# Reshaping a nanobody against a Ruminococcus cyclophilin-like domain

A tryptophan, the largest of the amino acids, sits on a strand just before the end of our target's chain. That target is a cyclophilin-like domain-containing protein from Ruminococcus, possibly one domain of it, and our binder is a nanobody. All structures and binding outcomes here come from computation, and none from experiment.

Target sequence: MAYEAHLTRADLWVYDKEPITFDEVKALTLPDGFEAVENCTFSDGAVSISLGKCAVYTRPDGVKNFLIFGNGAPSFKILSEEDAKPFIKLAELLGAKVQGDDGEIYTHEGVQWE

Starting nanobody: DVQLVESGGGVVQPGGSLRLSCVASGYSVSSYGTGWYRQAPGKEREKVAHINRLGFTAYADSAKGRFTISRDESKNTVYLQMNSLRPEDTAAYYCRADDIKMELEYWGQGTLVTVSS

Computed backbone of the complex, before any changes:
Amino acid sequence: MAYEAHLTRADLWVYDKEPITFDEVKALTLPDGFEAVENCTFSDGAVSISLGKCAVYTRPDGVKNFLIFGNGAPSFKILSEEDAKPFIKLAELLGAKVQGDDGEIYTHEGVQWE
Amino acid sequence: DVQLVESGGGVVQPGGSLRLSCVASGYSVSSYGTGWYRQAPGKEREKVAHINRLGFTAYADSAKGRFTISRDESKNTVYLQMNSLRPEDTAAYYCRADDIKMELEYWGQGTLVTVSS
Repeated sequence: MAYEAHLTRADLWVYDKEPITFDEVKALTLPDGFEAVENCTFSDGAVSISLGKCAVYTRPDGVKNFLIFGNGAPSFKILSEEDAKPFIKLAELLGAKVQGDDGEIYTHEGVQWE
Repeated sequence: DVQLVESGGGVVQPGGSLRLSCVASGYSVSSYGTGWYRQAPGKEREKVAHINRLGFTAYADSAKGRFTISRDESKNTVYLQMNSLRPEDTAAYYCRADDIKMELEYWGQGTLVTVSS
């Protein structure tokens, strides 16, 4: 099962009633590695799937992660604390935090519970 | 039926150690986040430590460097190892499992920790 983290200004991402929008992100001078994409696609070489609007982060080694907009607070898949670091930078520009599915907060100082 | 049972509390001298256990039944501990909370007499319940479904841990400032939360899936148990205990750590300690998406929460009954000379 995929574990996600959310960019939110709310106390809990699940109750976010004023979610960050794609247009807000598009208007930023984005941190290095990010691109706002209107018609984001994922391809595995044989099939292309439309993800709609997203902010794509590309690591220096070429691996991509996708911030997806549409259902409440925008979210990205997280497999390690390292995956959160570029999104912490993006969240700061938006006055927001990065909150995992279980409510923990990812910060430059590490994972926090409050 | 979901149930959480804490154990391992007791009386210990300052500087001592205790290991609390939170044994879950009715679900797998890897399916929910689990937190430890504490409440001293006359005080508000406060967060102590958390482990998420992926095993990432986070601590309150009062616990960092002294307490360690861990999970043993084979025993369906979450632990809180408390080292360098101080009198101000005296409290009832509770474990909590939740699923924020499903708006579910479950609490244990608590286990008492007393740190005194």

Residues are numbered sequentially along each chain, without an antibody numbering scheme. Each step changes the working design, the best nanobody so far, and is compared with it. The starting nanobody cannot be placed reliably on the target, so we begin without known contacts.

## Step 1: p.Gly33Arg, p.Arg53Leu, p.Thr57Ser

Q: What if CDR1 gains an arginine at 33, while CDR2 trades Arg53 for leucine and Thr57 for serine?

A: Predicted affinity is lower. The variant also lacks a reliable placement, so contacts offer no explanation.

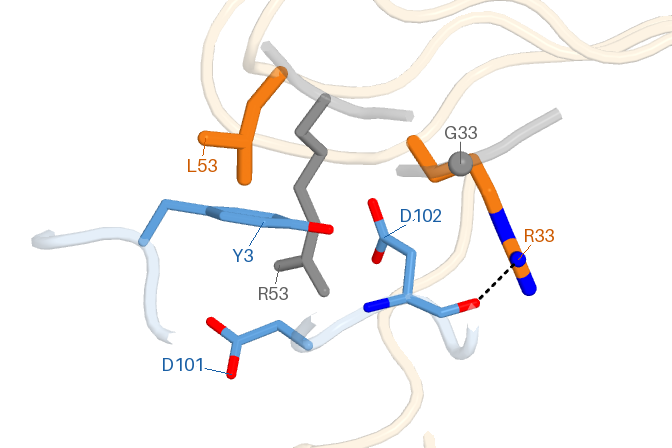
Changes p.Arg53Leu and p.Gly33Arg (old side chains gray, new ones orange) appear with target Tyr3, Asp101 and Asp102 (blue). These views use one predicted model apiece and draw its polar contacts as dashes; the description keeps to bonds found in a majority of the models.

## Step 2: p.Asn52Ser, p.Arg53Lys, p.Thr57Gly

Q: Suppose CDR2 keeps its positive charge at 53 as lysine, while Asn52 shrinks to serine and Thr57 to glycine?

A: This variant ranks lower, with its position still uncertain. Preserving the charge is not enough in this combination.

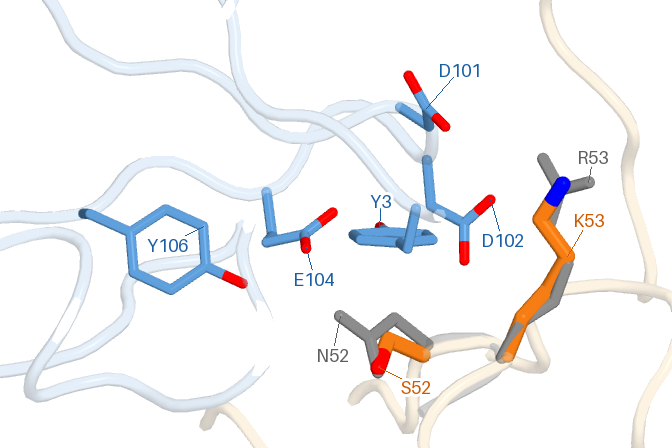
Changes p.Asn52Ser and p.Arg53Lys are shown with target Tyr3, Asp101, Asp102 and Glu104.

## Step 3: p.His50Trp, p.Asn52His

Q: How does CDR2 fare with more bulk, tryptophan for His50 and histidine for Asn52?

A: The pair is predicted to be harmful. The larger rings offer more surface, but no dependable binding mode emerges.

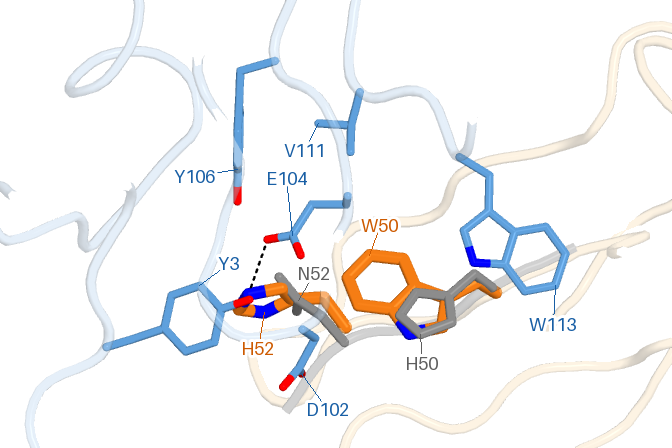
Changes p.Asn52His and p.His50Trp are shown with target Asp102, Glu104 and Trp113.

## Step 4: p.Ala58Ser, p.Lys101Thr

Q: What comes of adding a hydroxyl at CDR2's Ala58 and replacing CDR3's charged Lys101 with threonine?

A: Predicted affinity is lower, and without a trustworthy complex we cannot assign the loss to either change.

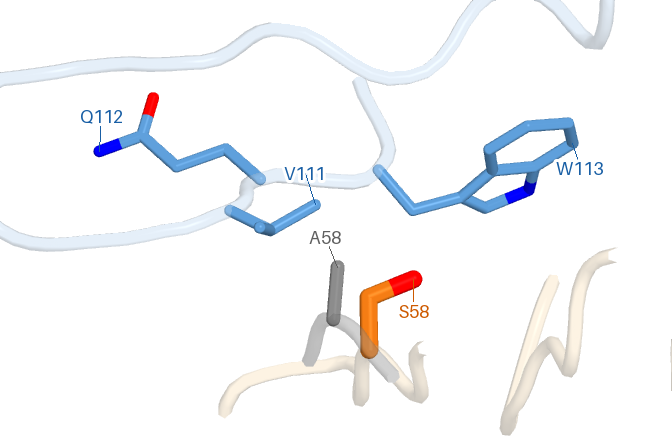
Change p.Ala58Ser is shown with target Val111, Gln112 and Trp113.

## Step 5: p.Arg53Phe, p.Thr57Leu, p.Ala58Asn

Q: And if CDR2 becomes greasier, with phenylalanine at 53 and leucine at 57, plus a polar asparagine at 58?

A: The design ranks lower. Hydrophobic side chains pay off when buried, and no reliable pose shows where these would go.

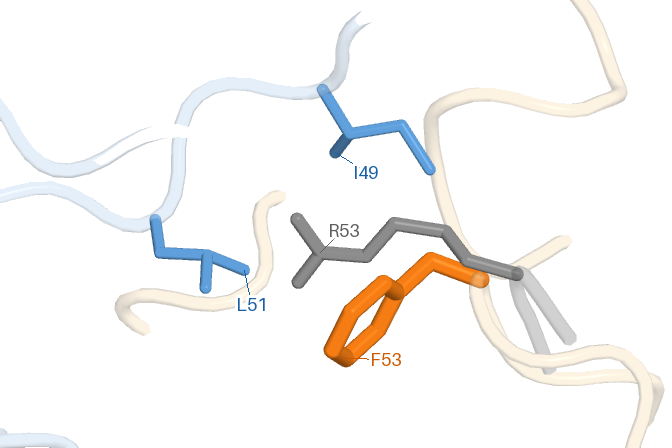
Change p.Arg53Phe is shown with target Ile49 and Leu51, the old binder laid onto the new pose.

## Step 6: p.Gly33Asn, p.His50Tyr, p.Glu103Tyr

Q: What about asparagine for CDR1's Gly33, with tyrosines for CDR2's His50 and CDR3's Glu103?

A: Together they are predicted to be harmful. Tyrosine can both stack and hydrogen-bond, yet the placement stays unresolved.

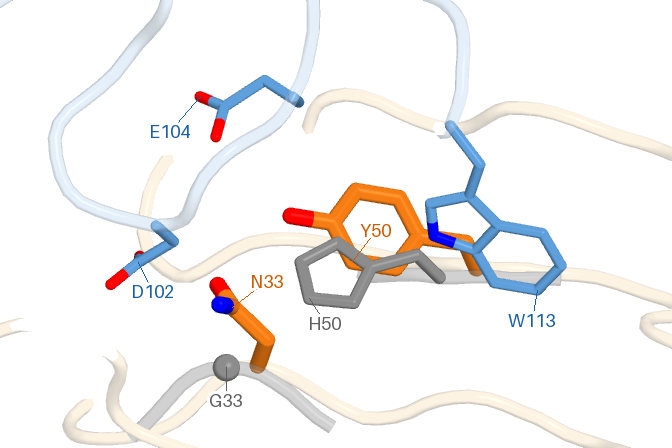
Changes p.His50Tyr and p.Gly33Asn are shown with target Asp102, Glu104 and Trp113.

## Step 7: p.Tyr32Phe, p.Arg53Tyr

Q: Suppose CDR1's Tyr32 loses its hydroxyl and CDR2's Arg53 becomes tyrosine?

A: Predicted affinity is lower, with no settled pose. Every replacement of Arg53 so far comes with a loss, though always alongside other changes.

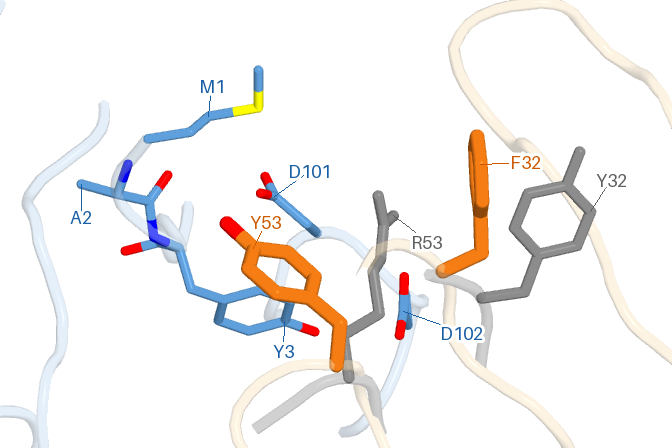
Changes p.Arg53Tyr and p.Tyr32Phe are shown with target Tyr3, Asp101 and Asp102.

## Step 8: p.Asn52Lys, p.Ile100Ala

Q: What if CDR2 gains a positive charge at Asn52 while CDR3's Ile100 is trimmed to alanine?

A: The variant ranks lower. Losing hydrophobic surface could matter, but the placement is too doubtful to tell.

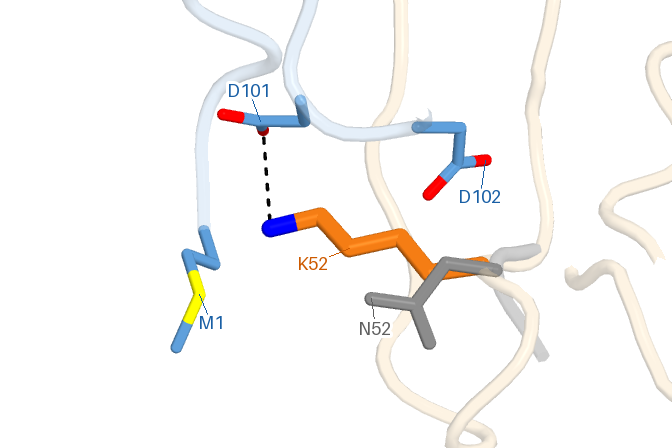
Change p.Asn52Lys is shown with target Met1, Asp101 and Asp102, the old binder laid onto the new pose.

## Step 9: p.Gly33Asn, p.His50Met, p.Lys101Tyr

Q: How does asparagine at 33 fare with a flexible methionine for His50 and an aromatic tyrosine for Lys101?

A: This set is predicted to be harmful and yields no interpretable contacts. The starting nanobody remains the working design.

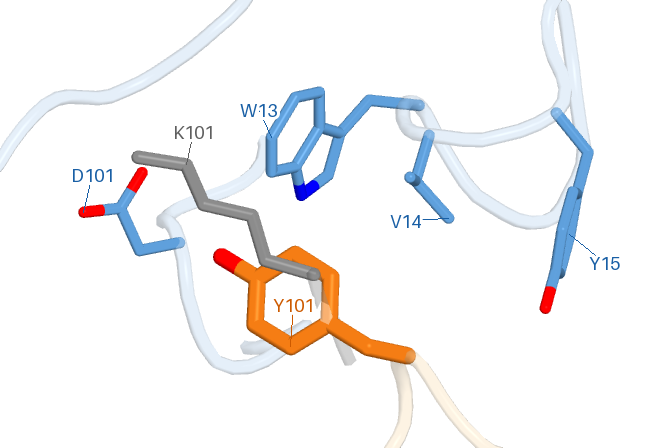
Change p.Lys101Tyr is shown with target Trp13, Val14, Tyr15 and Asp101.

## Step 10: p.Ala58Ser, p.Asp99His

Q: What happens when serine at 58 is paired with histidine in place of CDR3's acidic Asp99?

A: Predicted affinity is much higher, a credible pose appears, and both changes enter the working design. Ser58 rests against target Val111 and Gln112, while His99 makes no lasting contact. Removing a negative charge may suit this acidic target, or may reshape CDR3. Serine 58 also appears in step 4 with a different partner and outcome, so neither change earns sole credit.

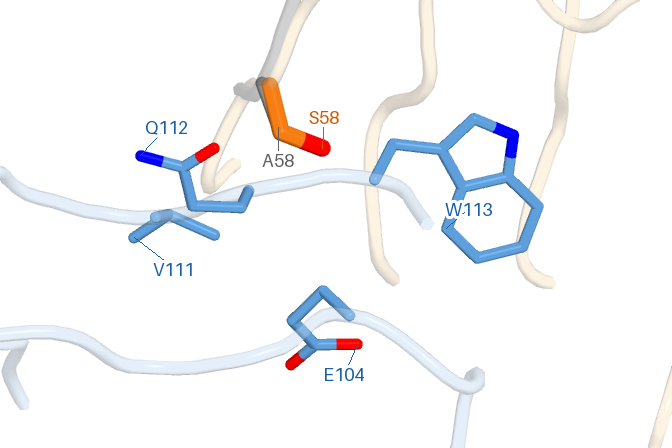
Change p.Ala58Ser is shown with target Glu104, Val111, Gln112 and Trp113.

## Step 11: p.Gly33Val, p.Phe56Leu

Q: Gly33 grazes target Asp102, and CDR2's Phe56 lies against target Ser80, Glu81 and Tyr106. What do valine and leucine do in their places?

A: The variant ranks far lower, and its pose becomes unreliable. Leucine may not replace the ring's broad contact, or branched valine may crowd the target's aspartate.

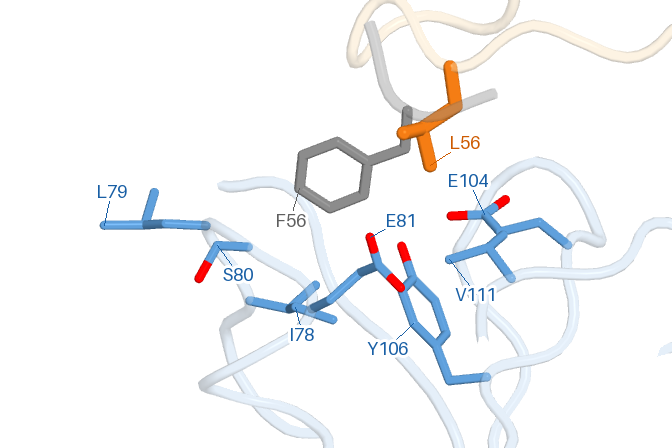
Change p.Phe56Leu is shown with target Ser80, Glu81 and Tyr106.

## Step 12: p.Ser30Gly, p.Glu105Asp

Q: Neither CDR1's Ser30 nor CDR3's Glu105 touches the target consistently. What follows from shortening both?

A: The pair is predicted to be very harmful, and the placement is lost. Contacts do not explain this; altered loop shape is one possibility.

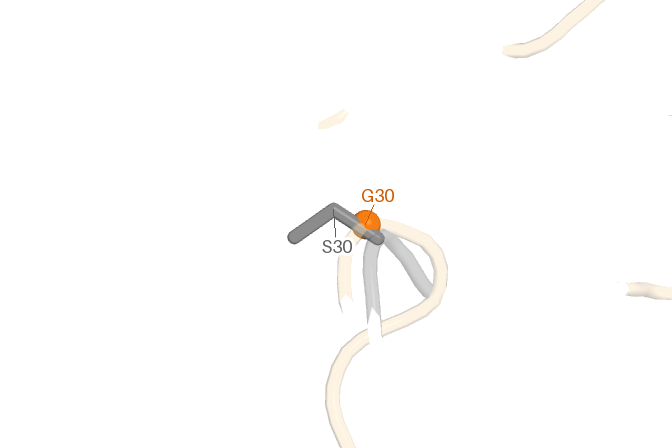
Change p.Ser30Gly is shown with the variant laid onto the earlier design's pose and no target residue close enough to draw.

## Step 13: p.Asp98Thr, p.Glu103Gly

Q: In CDR3, Asp98 has no regular partner and Glu103 leans on target Tyr15. What if they become threonine and glycine?

A: Predicted affinity is higher, and both changes are carried forward. Thr98 brushes target Asp102, while Gly103 gives up the Tyr15 contact. Shedding two carboxylates may ease repulsion from the target's acidic residues.

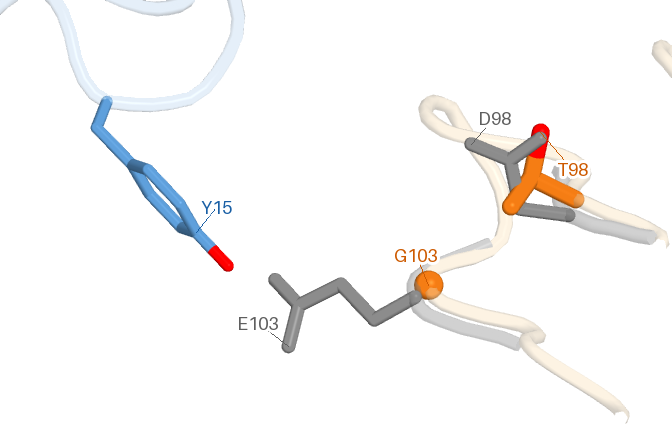
Changes p.Glu103Gly and p.Asp98Thr are shown with target Tyr15.

## Step 14: p.Phe56Arg, p.Ser58Asn

Q: Phe56 covers target Ser80, Glu81 and Tyr106, and Ser58 now meets target Val111, Gln112 and Trp113. How do arginine and asparagine compare?

A: They rank far lower, and the binding mode dissolves. Although target Glu81 could in principle pair with arginine, this patch may prefer a ring. Asparagine may also be too large at 58.

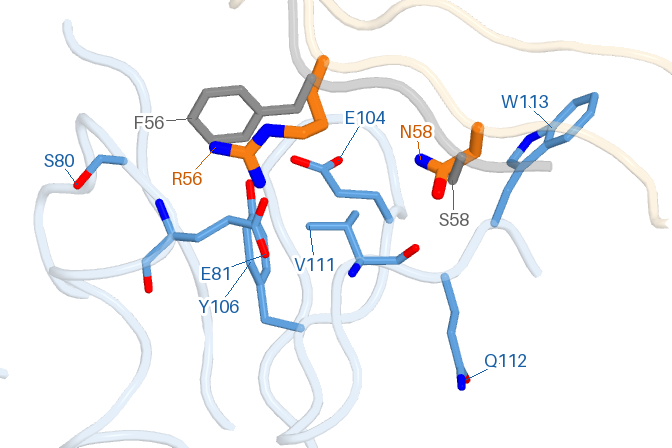
Changes p.Phe56Arg and p.Ser58Asn are shown with target Glu81, Tyr106, Val111 and Trp113.

## Step 15: p.Gly33Ser, p.Leu54Val, p.Ile100Thr

Q: Gly33 just reaches target Asp102, CDR2's Leu54 contacts target Tyr3 and Leu79, and Ile100 nestles against target Leu12, Trp13, Val14 and Asp102. What do serine, valine and threonine bring?

A: Predicted affinity is much lower. Ser33 hydrogen-bonds to target Asp102 and Thr100 to its backbone, but Thr100 loses target Trp13 and Val14, and Val54 loses target Leu79. The nanobody's Phe56 shifts from target Glu81 to Leu79, and its Asn52 no longer presses on target Asp102 and Glu104. The new hydrogen bonds apparently cannot repay the lost packing.

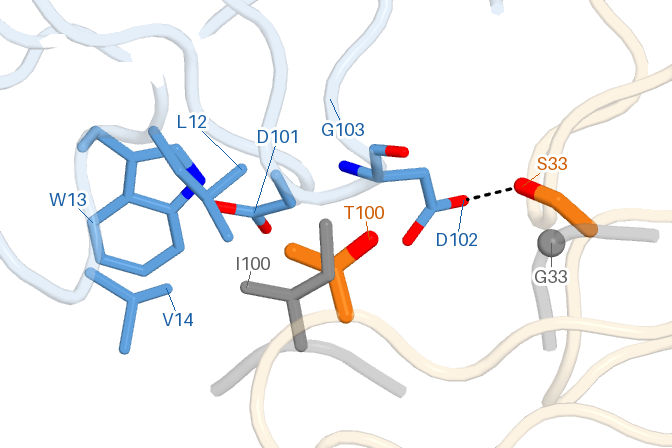
Changes p.Ile100Thr and p.Gly33Ser are shown with target Leu12, Trp13, Val14 and Asp102.

## Step 16: p.Ser31Asp, p.Gly33Ala, p.Met102Leu

Q: CDR1's Ser31 and CDR3's Met102 have no stable contacts, and Gly33 skims target Asp102. What about aspartate at 31, leucine at 102 and alanine at 33?

A: The trio is predicted to be helpful and joins the working design. Ala33 sits more fully against target Asp102, while Asp31 and Leu102 remain unengaged. A methyl may fill a small gap, though its effect is not isolated. The added aspartate also shows that a new negative charge is not always ruled out.

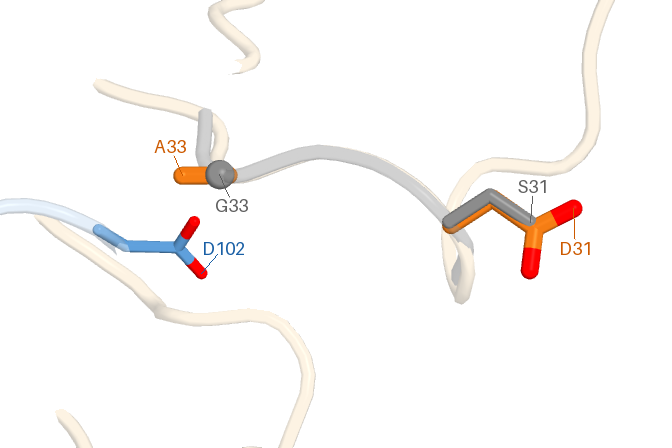
Changes p.Gly33Ala and p.Ser31Asp are shown with target Asp102.

## Step 17: p.Gly35Leu, p.Leu54Gln

Q: CDR1's Gly35 lightly touches target Trp113, and Leu54 meets target Tyr3 and Leu79. What if they become leucine and glutamine?

A: The variant ranks far lower. Leu35 does press on target Trp113, and Gln54 keeps target Tyr3 and hydrogen-bonds to the backbone of target Ile78. However, Gln54 loses target Leu79, and Phe56 loses target Glu81. Bulk at 35 may displace the nanobody, or an amide may suit the greasy patch poorly.

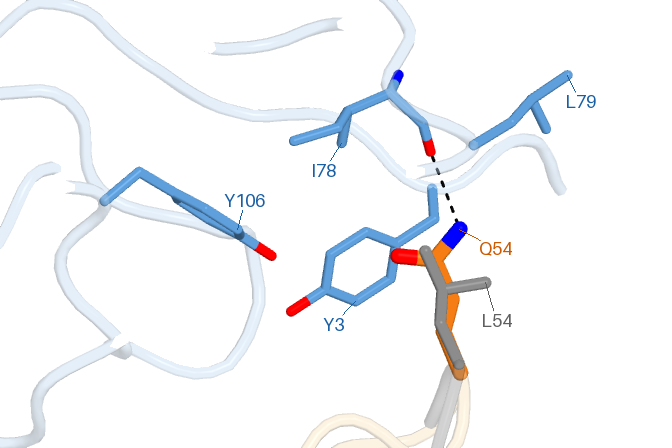
Change p.Leu54Gln is shown with target Tyr3, Ile78 and Leu79.

## Step 18: p.Gly35Val, p.Arg53Asn

Q: Gly35 is at the edge of target Trp113. Arg53 lies against target Tyr3 and Asp102, forms salt bridges with target Asp101 and Asp102, and makes a backbone hydrogen bond to the latter. What do valine at 35 and asparagine at 53 do?

A: Predicted affinity is much lower, and no reliable pose survives. Neutral asparagine cannot form those salt bridges, a likely cost, and valine may add crowding.

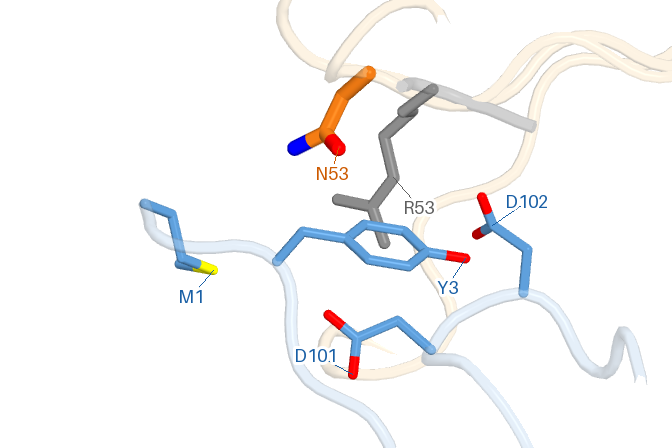
Change p.Arg53Asn is shown with target Tyr3, Asp101 and Asp102.

## The final design

The best design overall comes from step 16 and carries p.Ser31Asp, p.Gly33Ala, p.Ala58Ser, p.Asp98Thr, p.Asp99His, p.Met102Leu and p.Glu103Gly. It ranks far higher than the start, and its predicted interface is moderately confident.

Final nanobody: DVQLVESGGGVVQPGGSLRLSCVASGYSVSDYATGWYRQAPGKEREKVAHINRLGFTSYADSAKGRFTISRDESKNTVYLQMNSLRPEDTAAYYCRATHIKLGLEYWGQGTLVTVSS

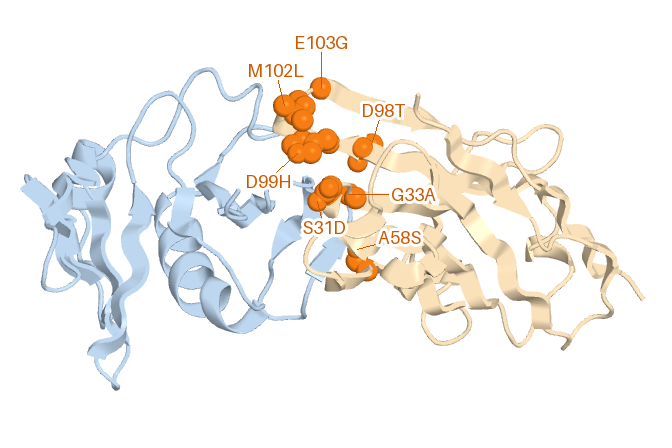
The whole final complex shows the target in pale blue, the nanobody in pale orange and the side chains that differ from the start as orange spheres.

## What this target wants

The predictions favor a nanobody that meets the target's acidic Asp101, Asp102 and Glu104 with arginine at 53, a hydrogen-bonding asparagine at 52 and a small alanine at 33. Around these they favor hydrophobic packing: Leu54 on target Tyr3 and Leu79, aromatic Phe56 on target Ser80, Glu81 and Tyr106, and Ile100 on target Leu12, Trp13 and Val14, with the nanobody's Lys101 also against Trp13.

The target's Trp113 is met by His50, a compact Ser58 and the framework's Tyr37 and Lys47, with glycine at 35 leaving room. Since every step combines changes, these preferences are inferences. The predictions argue against bulk at 33 or 35, restoring the acids at 98, 99 and 103, replacing Arg53 or Phe56, and trading hydrophobic contact at 54 or 100 for extra hydrogen bonds.